The surface this antibody Fv covers on its target, a YlxR family protein from Candidatus Binatus sp., is mostly helical, with leucines and valines lying among charged side chains and loops at the edges. Everything said here about structure and binding comes from computation, not measurement.

Target: MRRARRSRKNPRRPPPPKMREKNSIHRPQRTCVGCRAQDAKAAMIRIAVVNGHVEVDFEARRKGRGGYLHPTLECVERFVVSKVKEFKALRRKIERPERDRIAAAMKLRLDRNLKVE

Starting design: VH: QVQLVESGGGVVRPGRSLRLSCAASGFVFFLYPMNWVRQAPGKGLEWVAYIDHFGIEIYYRDSVKGRFTISRDDSKNTLYLQMNSLRTEDTAVYYCARLVIYTDRGGELLRYLDVWGLGTTVTVSS VL: DIVMTQSPLSLSVTPGEPASISCRSSQSLVHDKGNNVLDWYLQKPGHSPQLLIYLASNRFSGVPDRFSGSGSGTEYTLKISRVEAEDVGVYYCMQSFQNRLTFGQGTKLEIK

Predicted structure:
Amino acid sequence: MRRARRSRKNPRRPPPPKMREKNSIHRPQRTCVGCRAQDAKAAMIRIAVVNGHVEVDFEARRKGRGGYLHPTLECVERFVVSKVKEFKALRRKIERPERDRIAAAMKLRLDRNLKVE
Amino acid sequence: QVQLVESGGGVVRPGRSLRLSCAASGFVFFLYPMNWVRQAPGKGLEWVAYIDHFGIEIYYRDSVKGRFTISRDDSKNTLYLQMNSLRTEDTAVYYCARLVIYTDRGGELLRYLDVWGLGTTVTVSS
Amino acid sequence: DIVMTQSPLSLSVTPGEPASISCRSSQSLVHDKGNNVLDWYLQKPGHSPQLLIYLASNRFSGVPDRFSGSGSGTEYTLKISRVEAEDVGVYYCMQSFQNRLTFGQGTKLEIK
């Protein structure tokens, strides 16, 4: 007698209630390509492949695969010096000149958000 | 290892010029604003000049404005200070210093000089 | 320019005893977000300055917890709870509230 009946043993038990009202709906999680920690997608800036190049997608409107990067100096710098061969979220390598260009665009955004008198 | 190394100091007469260099290594230079800070013999620290990471916003202390020019070459990871019309009161050890400026994840503004070079000595005497 | 005034300018301390250094600014250093944009630096004899405290009260990485900073607005204090021989040097407050940075005059700390 085979144990295939295990898959059938619990079809009668209703699945547990889905936790749809938990704040996970309002706070989707992604991994930062800089620090590699998970965080809310809203806390990060999207980068995406556009016409064969990786660009910063500030408005998160580009189609296709996207990576996420915290808009902090630490995470931007970690991204530039990263030794990762392939970024999983983008399914590609990002060469150093491309990482430098992304970092410069991110830094420009960071500086515009600062008030210095 | 994060490092700043100044060079170009020397002994010159008043009215002459010197060009200081600051070689940066171990960090992504173009992400950081940079400063020159000087210290006259037996005296305190004195800020001299600031340049942002784009090389666009530039500020000088009033006593050097019009005589000193700060610049950067991000392709060489090098900060410069061109010092013209030198005066005896410009005699000092000159440090380059990295400025950290950004808002962290908690929304807290960060502004401080976290990495300093060893300094290069400029002596202006007749 | 914002003028930074330190007091005292010289301090002689018995090892193990506390030390306190004051810094006053000629105008408020409170940023729109509520941060006090005031740092403390130590220059040990023969060395370059090193960051100790940023934003008035935050210890920089590697700084011993015997160092603490406090204050707001125009009045700031650096405290060392138990002075050690390695704490000898000159302490500077600095404002980066403006892009035109200014330092206090420095406070020389010596061991008795």
């Amino acid at each position: 007698m085979r144990r295939a009946r295990r898959s059938r043993k619990n079809p009668r038990r209703p699945p547990p209630p889905k936790m749809r009202e938990k704040n996970s709906i309002h706070r989707p999680q992604r991994t930062c390509v800089g620090c590699r920690a998970q965080d809310a997608k809203a806390a990060m800036i999207r980068i995406a492949v556009v016409n064969g190049h990786v660009e910063v997608d500030f408005e998160a409107r580009r189609k296709g695969r996207g990576g996420y990067l915290h808009p902090t100096l630490e995470c931007v710098e970690r991204f530039v010096v990263s030794k990762v061969k392939e970024f999983k979220a983008l399914r590609r390598k990002i060469e150093r000149p491309e990482r430098d260009r992304i970092a410069a665009a991110m830094k420009l955004r960071l500086d515009r958000n600062l008030k210095v008198e | 290892q994060v490092q700043l190394v100044e060079s170009g100091g020397g002994v010159v007469r008043p009215g002459r010029s010197l060009r200081l260099s600051c070689a940066a290594s171990g960090f992504v230079f173009f992400l950081y604003p940079m400063n020159w800070v000087r210290q006259a013999p037996g005296k305190g620290l004195e800020w001299v000049a600031y340049i942002d990471h784009f090389g666009i916003e530039i500020y000088y202390r009033d006593s050097v404005k019009g005589r000193f020019t700060i610049s950067r070459d991000d392709s060489k990871n090098t900060l410069y200070l061109q010092m013209n019309s030198l005066r005896t009161e410009d005699t000092a050890v000159y440090y380059c210093a990295r400025l950290v400026i950004y808002t962290d994840r908690g929304g807290e503004l960060l502004r401080y000089l976290d990495v300093w070079g060893l300094g290069t000595t400029v002596t202006v005497s007749s | 320019d914002i003028v930074m005034t330190q007091s005292p300018l010289s301090l002689s301390v018995t090892p193990g005893e506390p030390a306190s250094i004051s810094c006053r600014s000629s105008q408020s250093l409170v940023h729109d977000k509520g941060n006090n944009v005031l740092d403390w630096y130590l220059q040990k004899p023969g060395h370059s300055p090193q960051l100790l405290i940023y934003l008035a009260s935050n210890r920089f990485s590697g700084v011993p917890d015997r160092f603490s900073g406090s204050g707001s607005g125009t009045e700031y204090t650096l405290k060392i709870s138990r002075v050690e021989a390695e704490d000898v040097g000159v302490y500077y407050c600095m404002q980066s509230f403006q892009n035109r940075l200014t330092f206090g005059q420095g406070t020389k700390l010596e061991i008795k």

Numbering is sequential along each chain. Binder residues are labelled heavy or light, and all others belong to the target. Each candidate is made from the baseline, the best design so far, and compared with it.

## Candidate 1

Heavy H53Y/light N99D is predicted to weaken binding sharply. In the baseline, heavy His53 in CDR-H2 rests against Lys107 and hydrogen-bonds to Asp111, while light Asn99 in CDR-L3 makes no consistent contact. The larger tyrosine may crowd the helix, but the candidate has no reliable pose to confirm this.

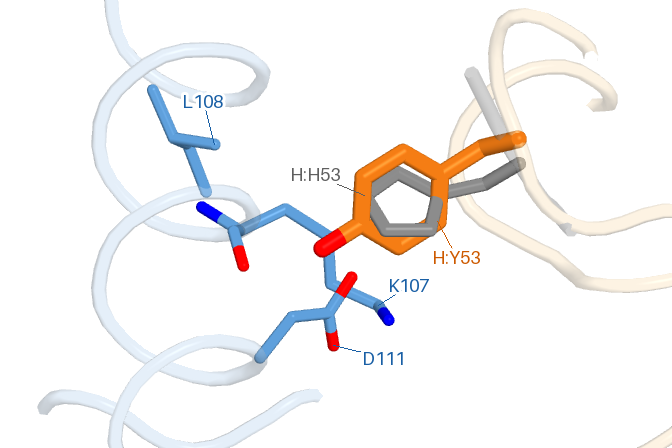
Heavy H53Y is overlaid on the baseline pose, with the old side chain gray, the new one orange, and target Lys107, Leu108 and Asp111 blue. The close-ups each come from a single predicted structure, whose polar contacts are dashed; some don't hold up in repeat predictions, and the text doesn't count them.

## Candidate 2

Heavy V28I/T103A is predicted to impair binding severely. Heavy Val28 in CDR-H1 touches Glu77 and Val80, and its backbone hydrogen-bonds to Glu77. Heavy Thr103 in CDR-H3 only grazes Pro71, Thr72 and Leu114. The new pose is uncertain, and these contacts do not explain why such modest substitutions cost so much.

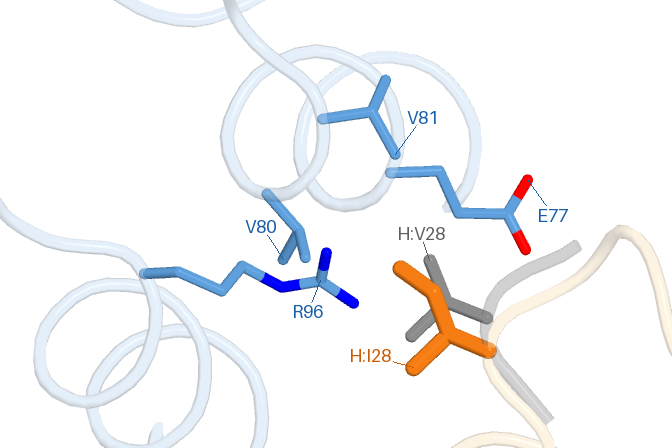
Heavy V28I appears beside target Glu77, Val80 and Val81.

## Candidate 3

Together, heavy L31Q/F54D are predicted to weaken binding greatly. Heavy Leu31 in CDR-H1 nestles among Leu73, Val76, Glu77 and Lys107, and heavy Phe54 in CDR-H2 lies against Leu108. No dependable pose emerges. Polar replacements probably suit these greasy contacts poorly, though we cannot divide the blame.

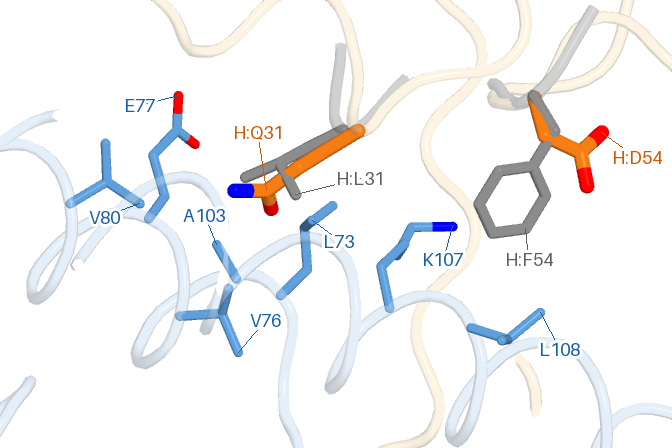
Heavy L31Q/F54D is overlaid on the baseline pose near target Leu73, Val76, Lys107 and Leu108.

## Candidate 4

Heavy L31V/R111I is predicted to impair binding markedly. Valine keeps heavy position 31 hydrophobic but may be too short to reach leucine's partners. Heavy Arg111 in CDR-H3, which contacts Val116, is replaced too, and without a clear pose either substitution could be responsible.

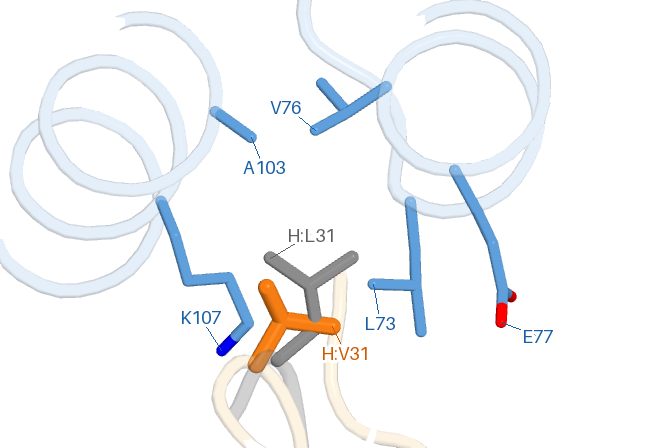
Heavy L31V is placed on the baseline pose among target Leu73, Val76 and Lys107.

## Candidate 5

Next, heavy Y32E/R105S is predicted to weaken binding substantially. Heavy Tyr32 in CDR-H1 leans on Leu73 and Glu77 and hydrogen-bonds to the latter, while heavy Arg105 in CDR-H3 lies against His70. The new geometry is unresolved, but glutamate could repel Glu77, and serine may fall short of His70.

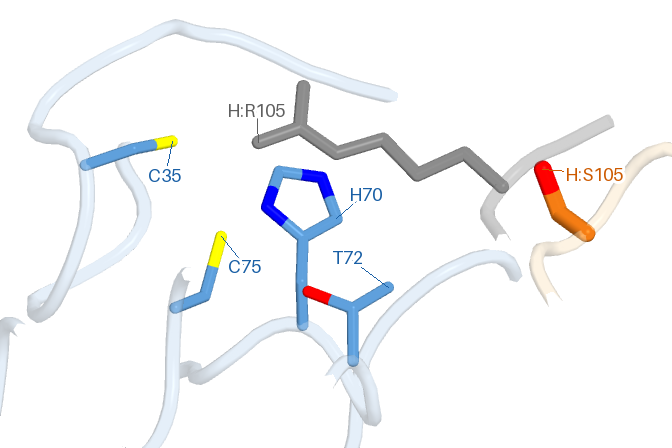
Heavy R105S is overlaid on the baseline pose near target His70 and Thr72.

## Candidate 6

Heavy F30N/L31I, within CDR-H1, is predicted to impair binding greatly. The ring of heavy Phe30 covers Asp100 and Ala103, and asparagine offers much less nonpolar surface. Isoleucine matches leucine in size but branches nearer the backbone. Shape may therefore matter at heavy position 31, although the paired substitution and an unreliable pose leave this open.

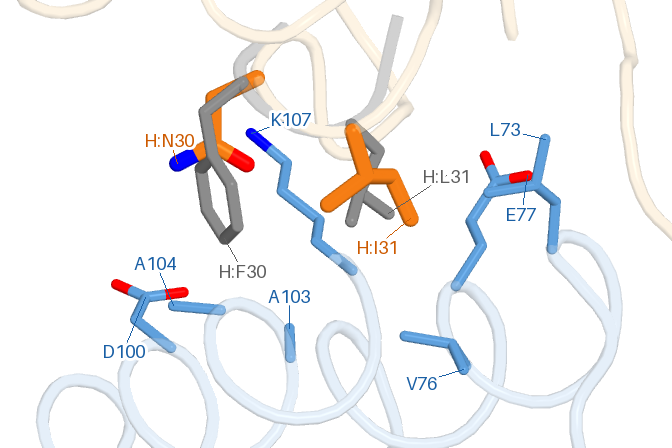
Heavy F30N/L31I appears with target Leu73, Val76, Asp100 and Ala103.

## Candidate 7

Heavy R105P/light H31N is predicted to weaken binding. Proline removes the long side chain that meets His70 and restricts the backbone, which could reshape CDR-H3. Light His31 in CDR-L1 only brushes Val116. The candidate cannot be placed confidently, so its own contacts are unknown.

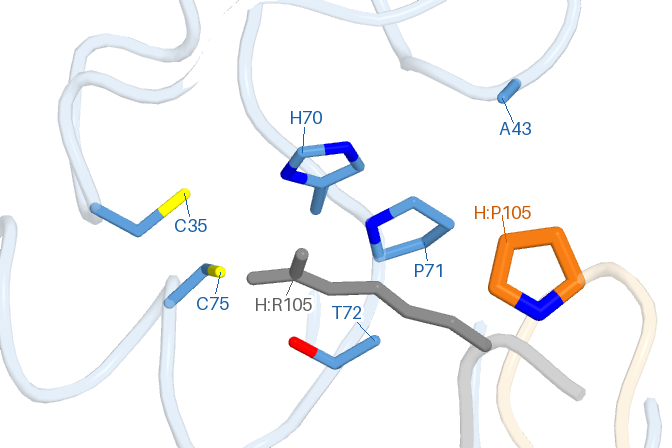
Heavy R105P is set on the baseline pose beside target His70, Pro71 and Thr72.

## Candidate 8

The pair heavy Y32W/R111M is predicted to impair binding severely. Tryptophan remains aromatic, but it is bulkier than tyrosine and has no hydroxyl to offer Glu77. Methionine removes a positive charge beside Val116. Either could matter, and no trustworthy pose separates them.

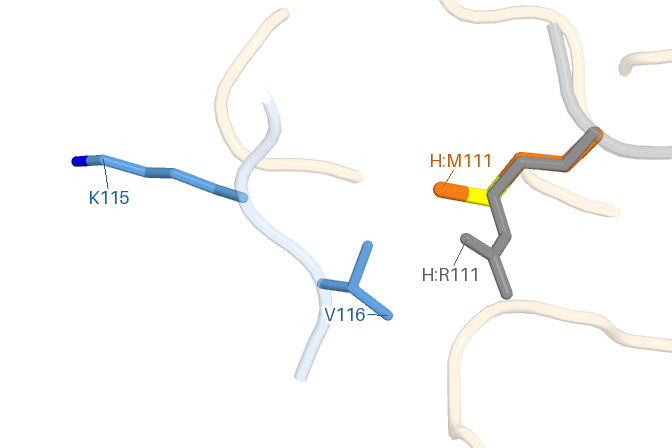
Heavy R111M is overlaid on the baseline pose near target Lys115 and Val116.

## Candidate 9

Heavy H53Y/light N99W is predicted to weaken binding. Tyrosine again replaces the histidine facing Lys107 and Asp111, and again the pose is uncertain. Two losses with different substitutions at light Asn99, which has no lasting target contact, suggest that tyrosine fits poorly here.

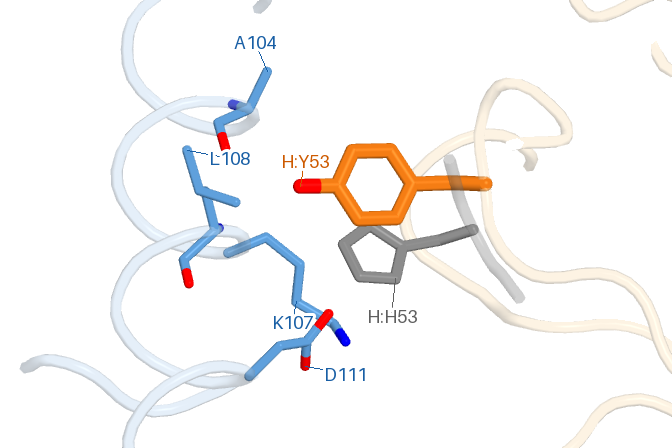
Heavy H53Y is placed on the baseline pose with target Ala104, Lys107, Leu108 and Asp111.

## Candidate 10

Heavy F27N/R105Q is predicted to impair binding sharply. Heavy Phe27 scarcely reaches Glu77, but an aromatic residue here often supports the fold of CDR-H1. Asparagine may remove that support, while glutamine shortens and neutralizes the side chain facing His70. With no settled pose, both explanations are tentative.

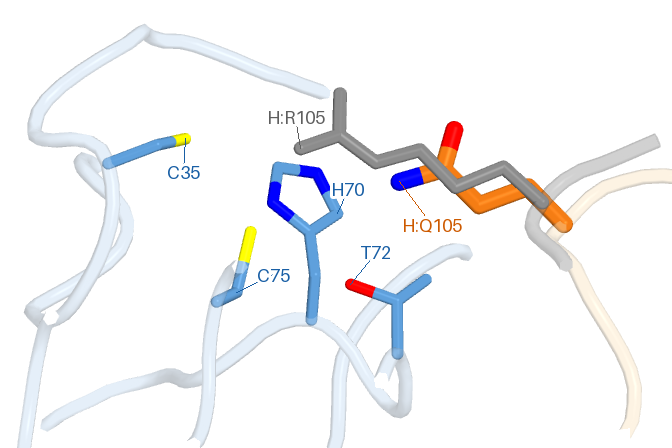
Heavy R105Q appears near target Cys35, His70, Thr72 and Cys75.

## Candidate 11

At the same positions, heavy F27L/R105F is predicted to weaken binding greatly. Hydrophobic replacements yield no reliable pose either. Serine, proline, glutamine and phenylalanine have each lost to heavy Arg105, hinting that arginine suits His70, though each came with a second substitution.

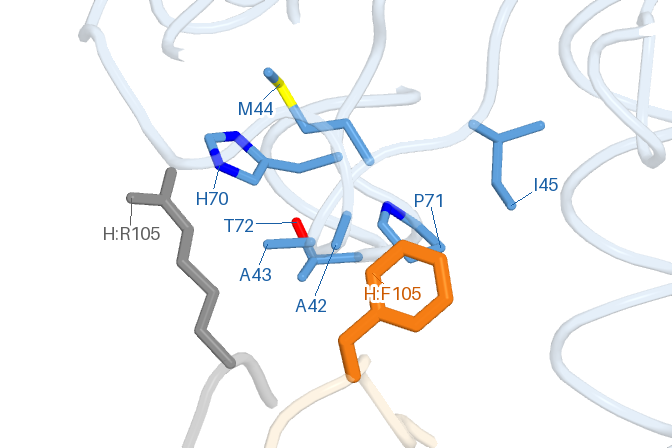
Heavy R105F is overlaid on the baseline pose near target His70, Pro71 and Thr72.

## Candidate 12

Heavy Y102I/light Q98I is predicted to impair binding substantially. Heavy Tyr102 in CDR-H3 rests on Leu73, whereas light Gln98 in CDR-L3 has no regular partner on the target. The new pose is unclear, but hydrophobicity alone seems insufficient beside Leu73. The starting design remains the baseline.

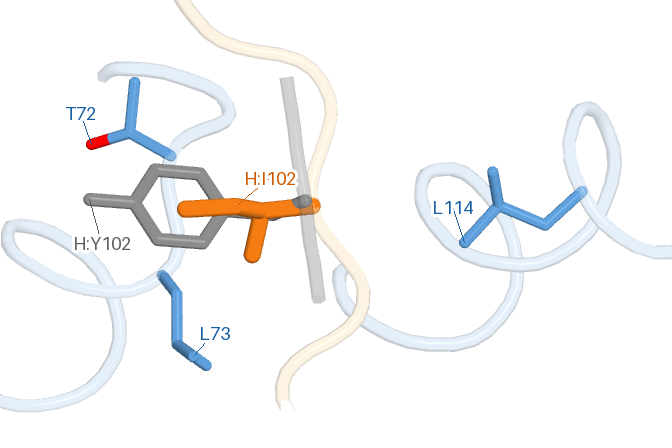
Heavy Y102I appears with target Thr72, Leu73 and Leu114.

## Candidate 13

Heavy I101S/Y102D is predicted to strengthen binding greatly. Before, these CDR-H3 residues made packing contacts, heavy Ile101 with Leu114 and heavy Tyr102 with Leu73. Now the pose shifts. Heavy Ser101 only skims Leu114, while heavy Asp102 sits against Thr72 and Leu73 and hydrogen-bonds to the Leu73 backbone.

Why might aspartate suit this spot? Leu73 lies at the start of a helix, where backbone NH groups lack their usual partners and a short, negatively charged side chain can cap them. That is a plausible source of the gain, but the serine and the shifted pose may contribute. Both substitutions enter the baseline.

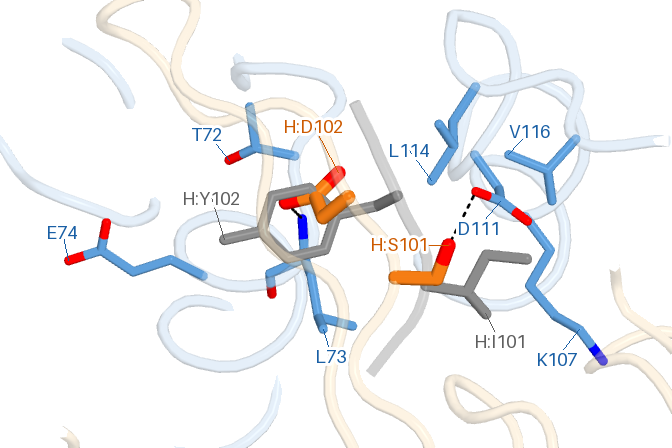
Heavy I101S/Y102D appears with target Thr72, Leu73, Lys107 and Leu114.

## Candidate 14

Against this new baseline, heavy Y32M/light Q98W is predicted to weaken binding sharply. The pose moves, and heavy Met32 keeps tyrosine's contact with Leu73 but loses both the packing and the hydrogen bond with Glu77. Light position 98 touches Glu117 before and after. Losing Glu77 is the likelier cause, though tryptophan's bulk may also count. Neither substitution is kept.

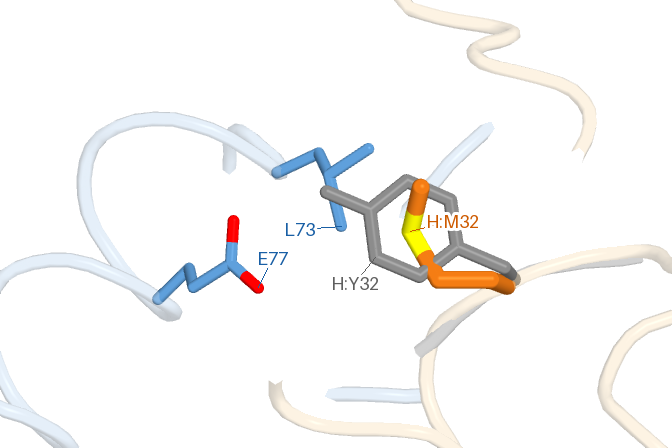
Heavy Y32M appears beside target Leu73 and Glu77.

## Candidate 15

Heavy H53A/light F97I is predicted to improve binding. In this baseline, heavy His53 touches Lys107 and Asp111 but no longer makes its original hydrogen bond. Alanine keeps just the Lys107 contact. In CDR-L3, light Phe97 grazes Val116 and Glu117, whereas isoleucine makes no consistent contact.

Neither position gains a partner, so contacts alone do not explain the result. Considering the tyrosine candidates too, we might infer that heavy position 53 is cramped and prefers a small side chain. Both substitutions are carried forward.

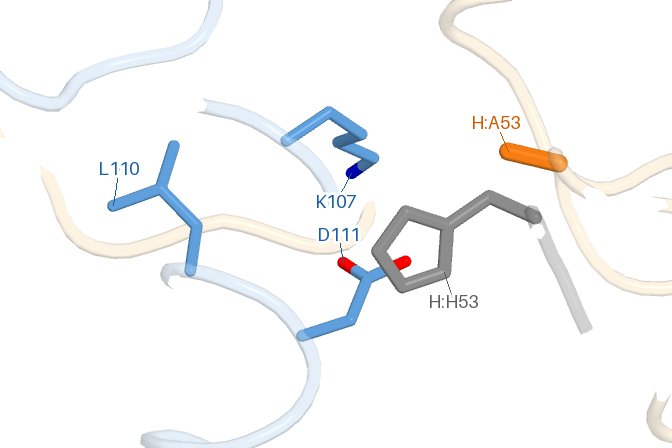
Heavy H53A appears with target Lys107, Leu110 and Asp111.

## Candidate 16

Heavy L31R/Y112I is predicted to impair binding severely. Heavy Leu31 is surrounded by Leu73, Val76, Glu77, Ala103 and Lys107, and a long, charged arginine probably fits that largely nonpolar space badly. Heavy Tyr112 has no stable target contact but might support CDR-H3. No convincing pose results, and the baseline stands.

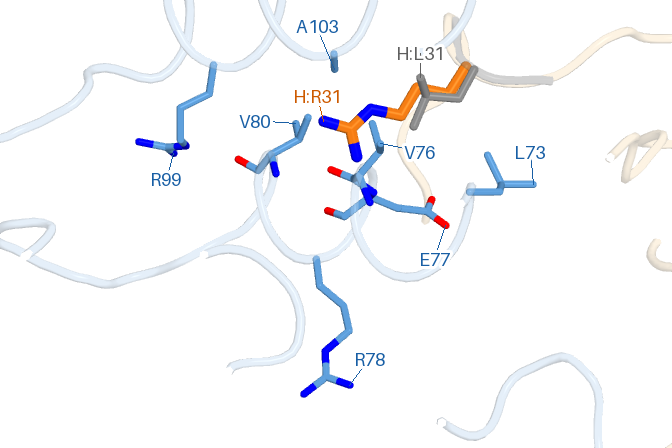
Heavy L31R is overlaid on the baseline pose among target Leu73, Val76, Glu77 and Ala103.

## What the predictions favor

The best design overall is candidate 15, carrying heavy H53A/I101S/Y102D and light F97I. It is predicted to bind far better than the start, with a confidently modelled interface.

Final design: VH: QVQLVESGGGVVRPGRSLRLSCAASGFVFFLYPMNWVRQAPGKGLEWVAYIDAFGIEIYYRDSVKGRFTISRDDSKNTLYLQMNSLRTEDTAVYYCARLVSDTDRGGELLRYLDVWGLGTTVTVSS VL: DIVMTQSPLSLSVTPGEPASISCRSSQSLVHDKGNNVLDWYLQKPGHSPQLLIYLASNRFSGVPDRFSGSGSGTEYTLKISRVEAEDVGVYYCMQSIQNRLTFGQGTKLEIK

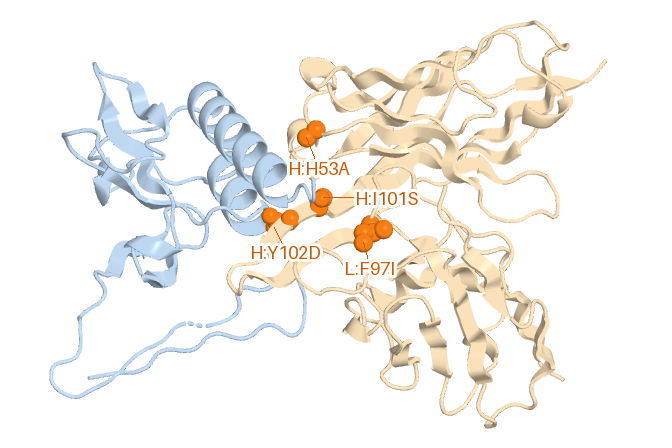
The final complex shows the target in pale blue, the binder in pale orange, and side chains that differ from the start as orange spheres.

The heavy chain carries the predicted interface. In CDR-H1, the predictions favor nonpolar side chains against the helices: heavy Val28 on Val80, heavy Phe30 over Asp100, Ala103 and Ala104, and heavy Leu31 between Leu73, Val76 and Lys107. Glu77 takes hydrogen bonds from heavy Tyr32 and the heavy Val28 backbone.

In CDR-H2, they favor small heavy Ala53 beside Lys107 and aromatic heavy Phe54 against Lys107 and Leu108, with heavy Glu57 forming a salt bridge to Lys115. In CDR-H3, they favor short polar residues: heavy Ser101, whose backbone hydrogen-bonds to Lys107, and heavy Asp102, which bonds to the Leu73 backbone. The long heavy Arg105 stays against His70.

Because every substitution came paired, the cautions are inferences. The predictions argue against changing the shape or polarity of heavy Leu31, replacing heavy Tyr32 or heavy Arg105, enlarging heavy position 53, or trading the interface phenylalanines for polar residues.